Biochemist: The target is the thiosulfate sulfurtransferase GlpE from Usitatibacter: MANAPVVREIPATELKAMFDRGETFELIDVRTRAERSIAEIHGSRLLDQGSYDALTQLDHDTPLVFTCHHGERSRQAAQHFAQLGFENVSNVSDGIDGWSLSVDPGVRRY

The starting minibinder is: MELEREFFLIHLDARNAILDAALRLGDRELARFADAGFDYLWNSPFGNPGFDPSSPAFSRVLRPLIERYERLLRSVRREGLRPTLRRLRRAA

Structure prediction before any mutation:
């Protein structure tokens, strides 16, 4: 039973490349509402009870990409969804901080 | 499945509350601890790396939230979610 898919660790630059290639995926923001009010990656949705329930209803081959501030919180969320049976799960290892530094300096750091 | 969902959401809410409290206090070291060291809340006493438990931010705000979450999590692990919620509702 322990054959859940491995969570892929990707840098923010790979997330940018996925957007640039026009890939279809869900981008999930595993931060707090207060943090999201400071800055966000465009196209991301905040993880809460409602979005959790919506995500768990998706087909398990749906690509999911998790991000947070630095990648730690989102790694745990990504592992949880992989254990639920999602087959294509990635974690942005440097988070929105890495996105701001390497992709979009218009996204405020905090 | 319902238990895994509730456990995850309780964990998410507690982590968010702890981190938001740290950020509201303007204590960057406490916020970094909450963000990076959240898993230490569930480790033995040996796993708490260098955080100052005597600080007013920790003792008055963050520690009570952490302790509440730890008690809830232990209760869910030991007795299951339904008995835990039933007991908490009676106490409220």
């Amino acid at each position: 039973m322990a054959n859940a898919p491995v969570v892929r660790e990707i840098p923010a630059t790979e997330l940018k490349a996925m957007f640039d290639r026009g890939e279809t995926f869900e981008l999930i923001d595993v931060r707090t509402r207060a943090e999201r009010s400071i800055a966000e990656i465009h196209g991301s949705r905040l993880l809460d009870q409602g979005s959790y329930d919506a995500l768990t209803q998706l087909d398990h081959d749906t690509p999911l990409v998790f991000t947070c501030h630095h990648g730690e919180r989102s790694r745990q969320a990504a592992q949880h969804f992989a254990q639920l049976g999602f087959e294509n799960v990635s974690n942005v290892s440097d988070g929105i901080d890495g996105w701001s530094l390497s992709v979009d300096p218009g996204v405020r750091r905090y | 499945m319902e238990l895994e969902r509730e456990f995850f959401l309780i964990h998410l809410d507690a982590r968010n509350a702890i981190l938001d409290a740290a950020l509201r206090l303007g204590d960057r070291e406490l916020a970094r601890f909450a963000d990076a060291g959240f898993d230490y809340l569930w480790n033995s006493p040996f796993g708490n790396p260098g955080f100052d438990p005597s600080s007013p931010a920790f003792s008055r705000v963050l520690r009570p939230l952490i302790e509440r979450y730890e008690r809830l999590l232990r209760s869910v692990r030991r007795e299951g979610l339904r008995p835990t919620l039933r007991r908490l509702r009676r106490a409220a």

Structural biologist: All structures and binding changes here are computed predictions, not laboratory measurements.

Biochemist: The first candidate changes the binder's second helix with Ala31→Arg + Asp35→Glu. Ala31 has no steady contact, and Asp35 forms a salt bridge with the target's Arg73. What happens?

Structural biologist: The modelled interface improves, making this the reference, the design to build on and compare against. Arg31 finds no steady partner and Glu35 only grazes Arg73, so the contacts don't explain the gain.

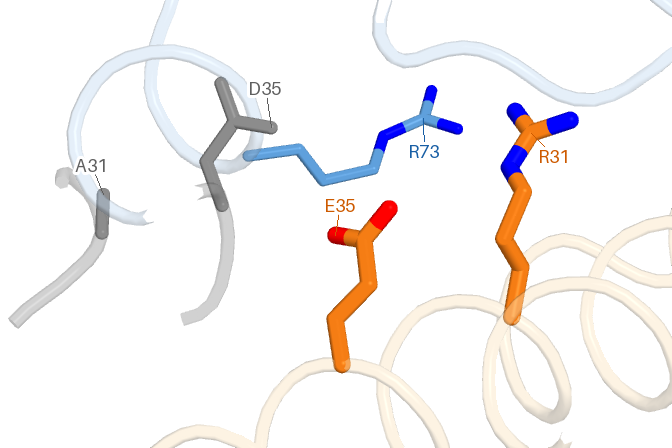
Asp35→Glu and Ala31→Arg near target Arg73, with the old binder laid onto the new pose, old side chains gray, new ones orange and target residues blue. Here and below, any dashes link polar atoms that lie close in one sampled model; the description keeps to bonds found in a majority of the models.

Biochemist: What about Glu6→Arg + Asn43→Arg, one in each of the first two helices? Neither old residue holds a steady contact.

Structural biologist: Predicted binding is essentially unchanged, and the reference stays. Neither arginine engages the target. Binder Asp39 leaves the like-charged target Glu72, while binder Glu35 approaches the target's own Glu35, perhaps trading one repulsion for another.

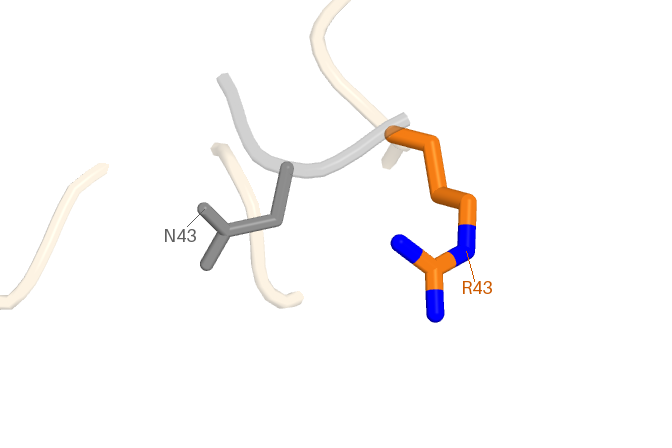
Asn43→Arg, with no target residue close enough to draw.

Biochemist: Next is Phe8→Ser + Arg15→Glu + Leu23→Tyr, along the first helix. Phe8 nestles against the target's Leu47, Tyr52, Ala77 and His80. Arg15 lies along Arg73 and hydrogen-bonds to Gln76, and Leu23 touches Ala34.

Structural biologist: This is predicted to destabilize the complex severely, leaving no reliable placement for the binder. Serine probably cannot fill the phenyl ring's largely hydrophobic site, though the other changes may contribute.

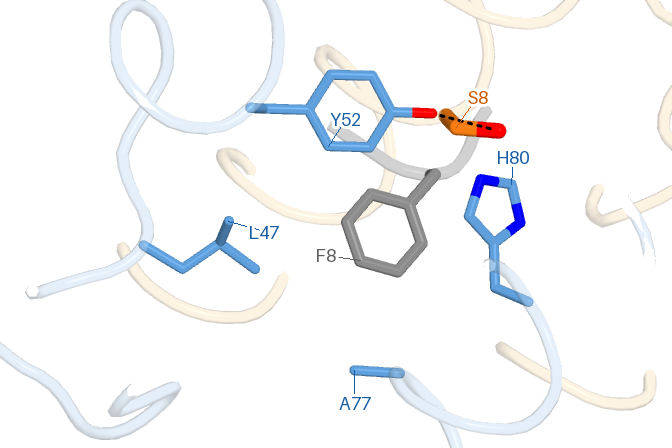
Phe8→Ser with target Leu47, Tyr52, Ala77 and His80.

Biochemist: And Leu9→Ile + Asp39→Glu? Leu9 rests on the target's Gln49 and Tyr52. Asp39, in the second helix, hydrogen-bonds to Gln76 near Glu72.

Structural biologist: It underperforms in silico. Ile9 keeps the same partners, but Glu39 presses against Glu72 and loses the hydrogen bond. That loss may matter, as may isoleucine's poorer fit to a helix.

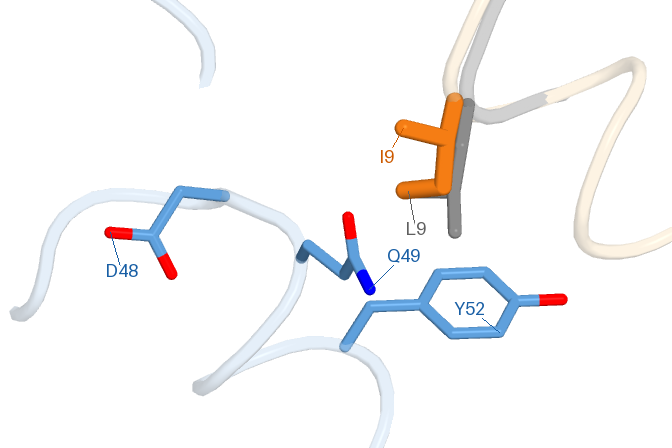
Leu9→Ile with target Asp48, Gln49 and Tyr52.

Biochemist: Near the binder's N-terminus comes Glu4→Asp + Arg5→Tyr. Glu4 brushes the target's His80 and Leu84, while Arg5 lies against Tyr52 and makes a salt bridge with Asp53.

Structural biologist: The modelled interface deteriorates sharply, and the binding geometry becomes uncertain. Tyrosine has no positive charge to offer Asp53, a plausible cause.

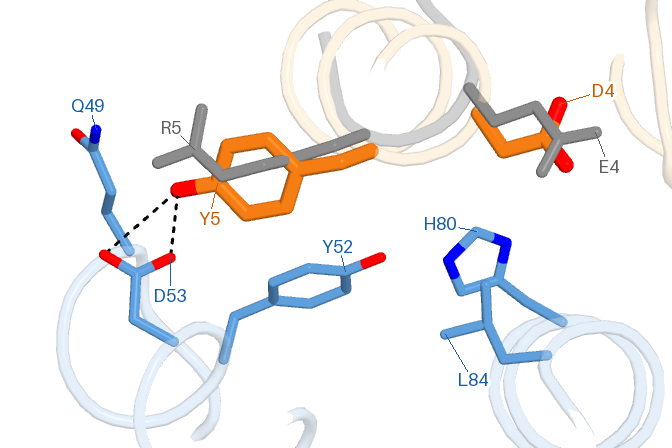
Arg5→Tyr and Glu4→Asp with target Gln49, Tyr52, Asp53, His80 and Leu84.

Biochemist: How does Glu4→Ser + Arg5→Met fare, replacing the same light contact and salt bridge?

Structural biologist: It is predicted to impair binding greatly, again without a trustworthy pose. Methionine is long and flexible like arginine but neutral, which suggests the charge matters. Position 4 changes in both candidates, however.

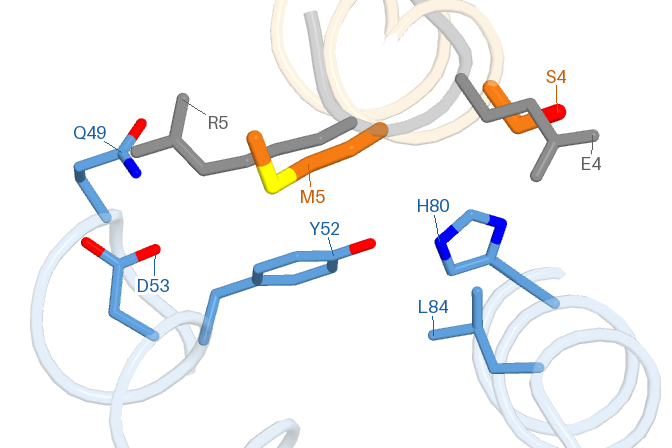
Arg5→Met and Glu4→Ser with target Gln49, Tyr52, Asp53, His80 and Leu84.

Biochemist: Then Phe8→His + Asp20→Leu. Phe8 occupies the site by the target's Leu47 and Tyr52, and Asp20, farther along the first helix, touches and hydrogen-bonds to Thr32.

Structural biologist: The candidate underperforms heavily in silico, with no dependable docking. Histidine is aromatic but smaller and more polar, and leucine's side chain cannot hydrogen-bond. Either could be responsible.

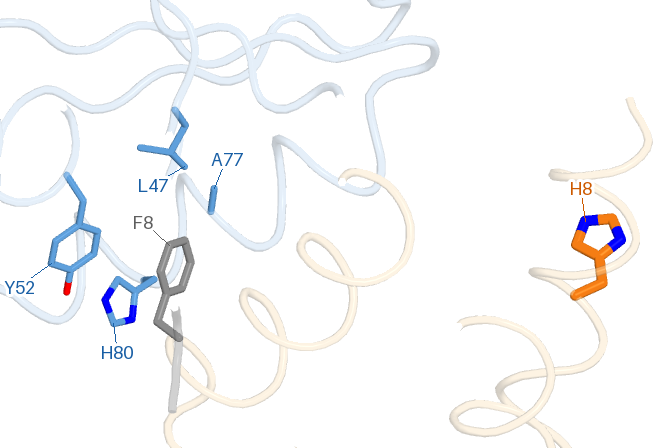
Phe8→His, laid onto the earlier design's pose, with target Leu47, Tyr52, Ala77 and His80.

Biochemist: What of Glu4→Ala + Phe33→Arg + Trp42→Tyr? Glu4 skims the target's His80 and Leu84. In the second helix, Phe33 has no steady partner and Trp42 leans on Gln76.

Structural biologist: Together they are predicted to stabilize the complex, and this becomes the reference. Ala4 just reaches His80, Arg33 has no steady contact, and Tyr42 stays on Gln76. Binder Glu35 now settles against Arg73. The smaller ring may let the helix seat better, but no change is tested alone.

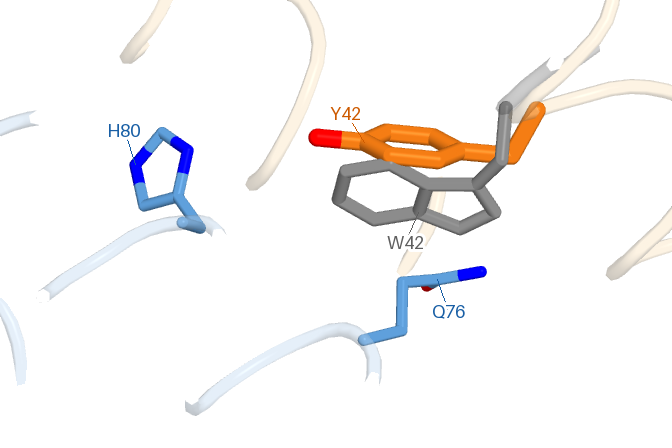
Trp42→Tyr with target Gln76 and His80.

Biochemist: Now Asp20→Asn + Leu23→His. Asp20 hydrogen-bonds to the target's Thr32, and Leu23 sits against Ala34 and Ile38.

Structural biologist: Here the modelled interface deteriorates badly. Asn20 touches Thr32 without the hydrogen bond, His23 has no steady contact, and binder Glu35 no longer nestles against Arg73. This end of the helix seems to need a strong acceptor, a nonpolar side chain, or both.

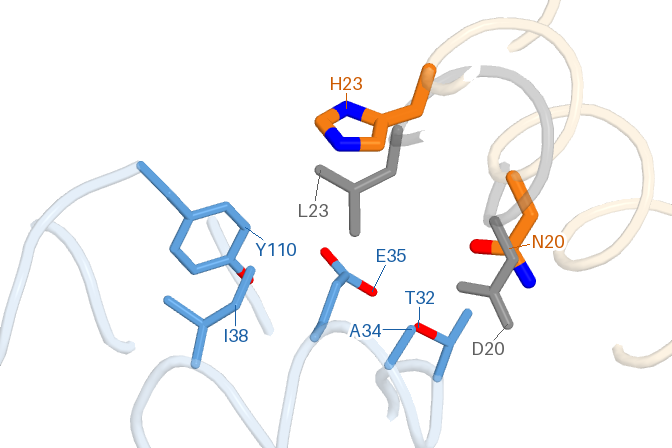
Asp20→Asn and Leu23→His with target Thr32, Ala34, Glu35, Ile38 and Tyr110.

Biochemist: In the second helix, consider Arg31→Ala + Tyr42→Trp + Phe46→Tyr. Arg31 currently forms a salt bridge with the target's Glu35, near Arg73. Tyr42 contacts Gln76, and Phe46 has no steady partner.

Structural biologist: That is predicted to impair binding. Trp42 touches Gln76 and His80 and hydrogen-bonds to Gln79, and Tyr46 grazes Gln83. But the salt bridge goes, binder Leu23 leaves Ala34 and Ile38, and binder Glu35 loses its packing with Arg73. Gains at one end apparently fail to cover losses at the other.

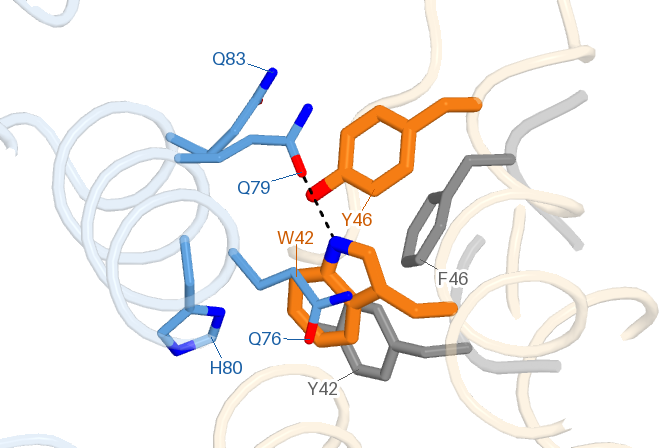
Tyr42→Trp and Phe46→Tyr with target Gln76, Gln79, His80 and Gln83.

Biochemist: And Arg5→Lys + Leu19→Asn + Glu35→Tyr? Arg5 engages the target's Tyr52 and Asp53. Leu19 and binder Glu35 both lie against Arg73, the glutamate forming a salt bridge despite nearby Glu72.

Structural biologist: It underperforms by a wide margin in silico. Lys5 preserves arginine's contacts. Asn19 hydrogen-bonds to the target's Glu35 and Tyr35 to Arg73, while binder Asp39 loses its bond to Gln76. New hydrogen bonds probably cannot replace the packing and charge pairing around Arg73.

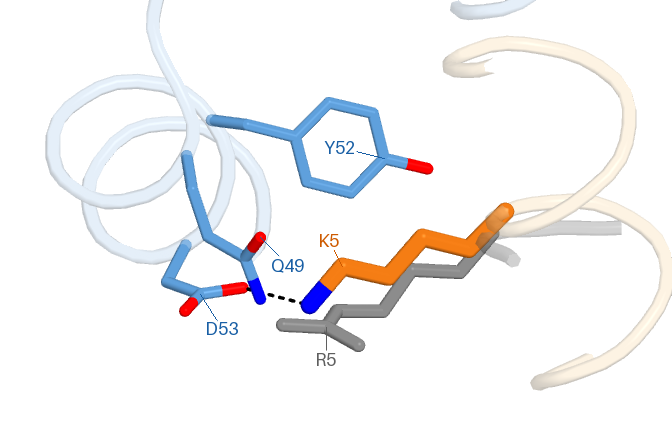
Arg5→Lys with target Gln49, Tyr52 and Asp53.

Biochemist: Next, Leu9→Tyr + His11→Thr in the first helix. Leu9 meets the target's Gln49 and Tyr52, and His11 hydrogen-bonds to Gln76.

Structural biologist: A large destabilization of the complex is predicted, with no credible arrangement emerging. Tyrosine may crowd leucine's site, and threonine may be too short to reach Gln76.

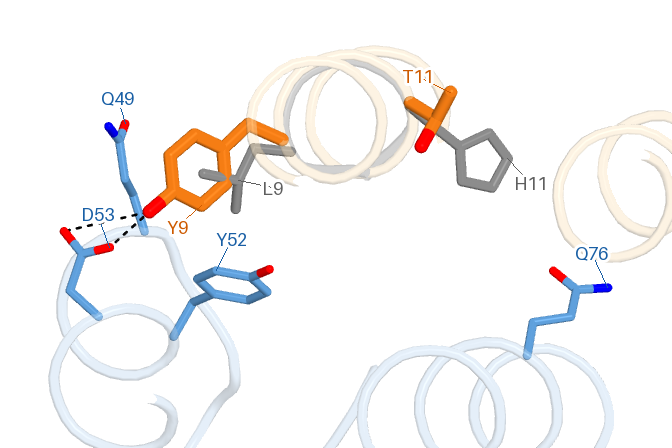
Leu9→Tyr and His11→Thr with target Gln49, Tyr52, Asp53 and Gln76.

Biochemist: What about Arg15→Trp + Arg31→Ser? Arg15 lies along the target's Arg73, despite their like charges, and hydrogen-bonds to Gln76. Arg31 pairs with the target's Glu35.

Structural biologist: The pair is predicted to impair binding markedly. Trp15 keeps the Arg73 contact but not the hydrogen bond, Ser31 has no steady partner, and binder Leu23 slips off Ala34. The lost polar links likely outweigh any relief from repulsion.

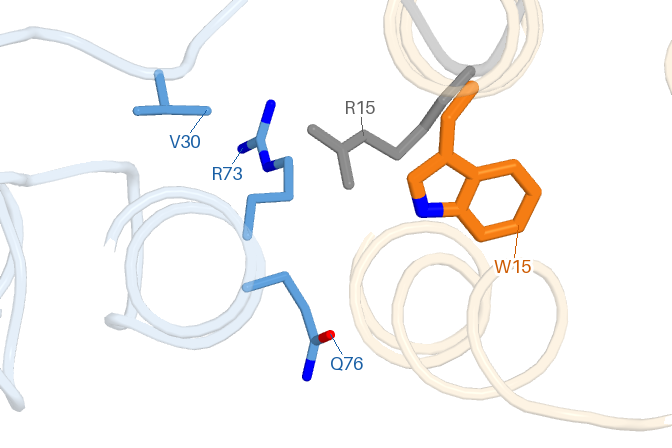
Arg15→Trp with target Val30, Arg73 and Gln76.

Biochemist: Then Asp39→Asn + Asp52→Gly. Asp39 hydrogen-bonds to the target's Gln76, and Asp52, in a binder loop, has no steady contact.

Structural biologist: This outperforms the reference in silico and replaces it. Asn39 keeps the bond and rests against Glu72, and binder Asn43 gains a hydrogen bond to Gln76. A neutral amide plausibly suits that acidic neighbor better, though Gly52, still without a contact, could help through the loop's shape.

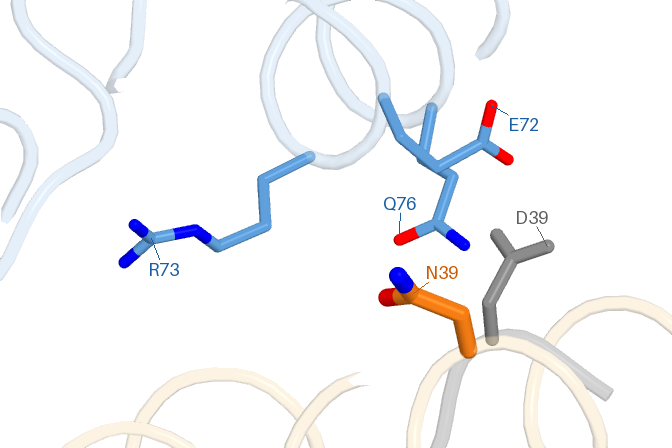
Asp39→Asn with target Glu72, Arg73 and Gln76.

Biochemist: How about Asn43→Arg + Phe51→Ala + Ala57→Phe? Asn43 now hydrogen-bonds to the target's Glu72 and Gln76, while the two loop residues have no steady contact.

Structural biologist: The modelled interface deteriorates greatly. Arg43 loses both bonds and only skims Gln79, and the loop positions remain unengaged. The same arginine was tolerated earlier, perhaps because Asn43 then had no bonds to lose. The loop changes might also disturb the binder's fold.

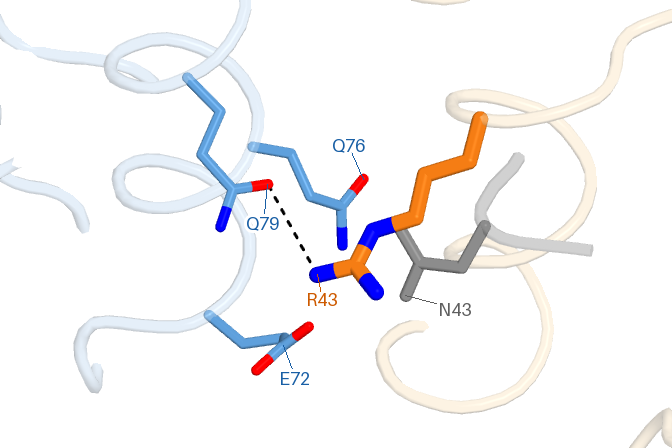
Asn43→Arg with target Glu72, Gln76 and Gln79.

Biochemist: And Arg15→Gln + Asn16→Thr + Asn39→Thr? Arg15 and Asn39 hydrogen-bond to the target's Gln76 and touch Arg73 and Glu72 respectively. Asn16 rests on Thr32.

Structural biologist: These are predicted to destabilize the complex substantially. Gln15 still touches Arg73 and Thr16 still touches Thr32, but Thr39 hardly reaches Glu72 or Gln76. Binder positions 15, 39 and 43 all lose their bonds to Gln76, the likeliest explanation.

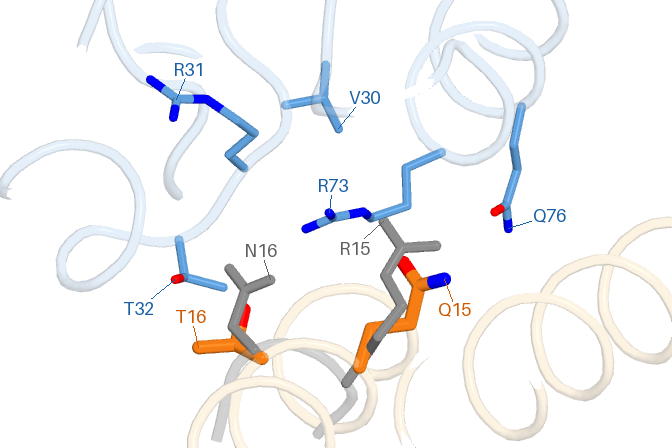
Arg15→Gln and Asn16→Thr with target Val30, Arg31, Thr32, Arg73 and Gln76.

Biochemist: Which design comes out best overall?

Structural biologist: The one carrying Glu4→Ala + Ala31→Arg + Phe33→Arg + Asp35→Glu + Asp39→Asn + Trp42→Tyr + Asp52→Gly. It far outperforms the start in silico, with a confidently predicted interface: MELAREFFLIHLDARNAILDAALRLGDRELRRRAEAGFNYLYNSPFGNPGFGPSSPAFSRVLRPLIERYERLLRSVRREGLRPTLRRLRRAA

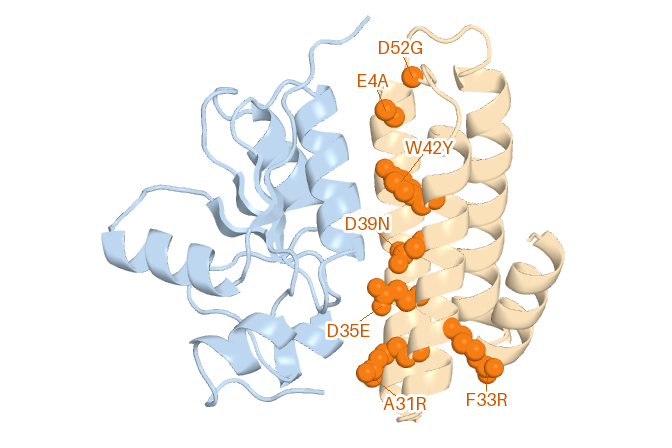
The final complex, with the target pale blue, the binder pale orange and side chains that differ from the start as orange spheres.

Biochemist: So what does this target want from a binder?

Structural biologist: Changes always come in groups here, so individual preferences are inferences. On the binder's first helix, the predictions favor a positive charge at 5 for the target's Asp53, phenylalanine at 8 for the Leu47 and Tyr52 site, and leucines at 9 and 12 alongside. Farther on, they favor Asp20 bonding to the target's Thr32 and a nonpolar residue at 23 for Ala34 and Ile38.

The target's Arg73 is best served by binder Leu19 and an acid at 35. Its Gln76 favors hydrogen bonds from binder Arg15, Asn39 and Asn43, with Tyr42 beside it and neutral amides facing the acidic Glu72.

The predictions argue against small or polar residues at 8, a neutral residue at 5, polar replacements for Leu19 or Leu23, and giving up the hydrogen bonds to Gln76 or Thr32.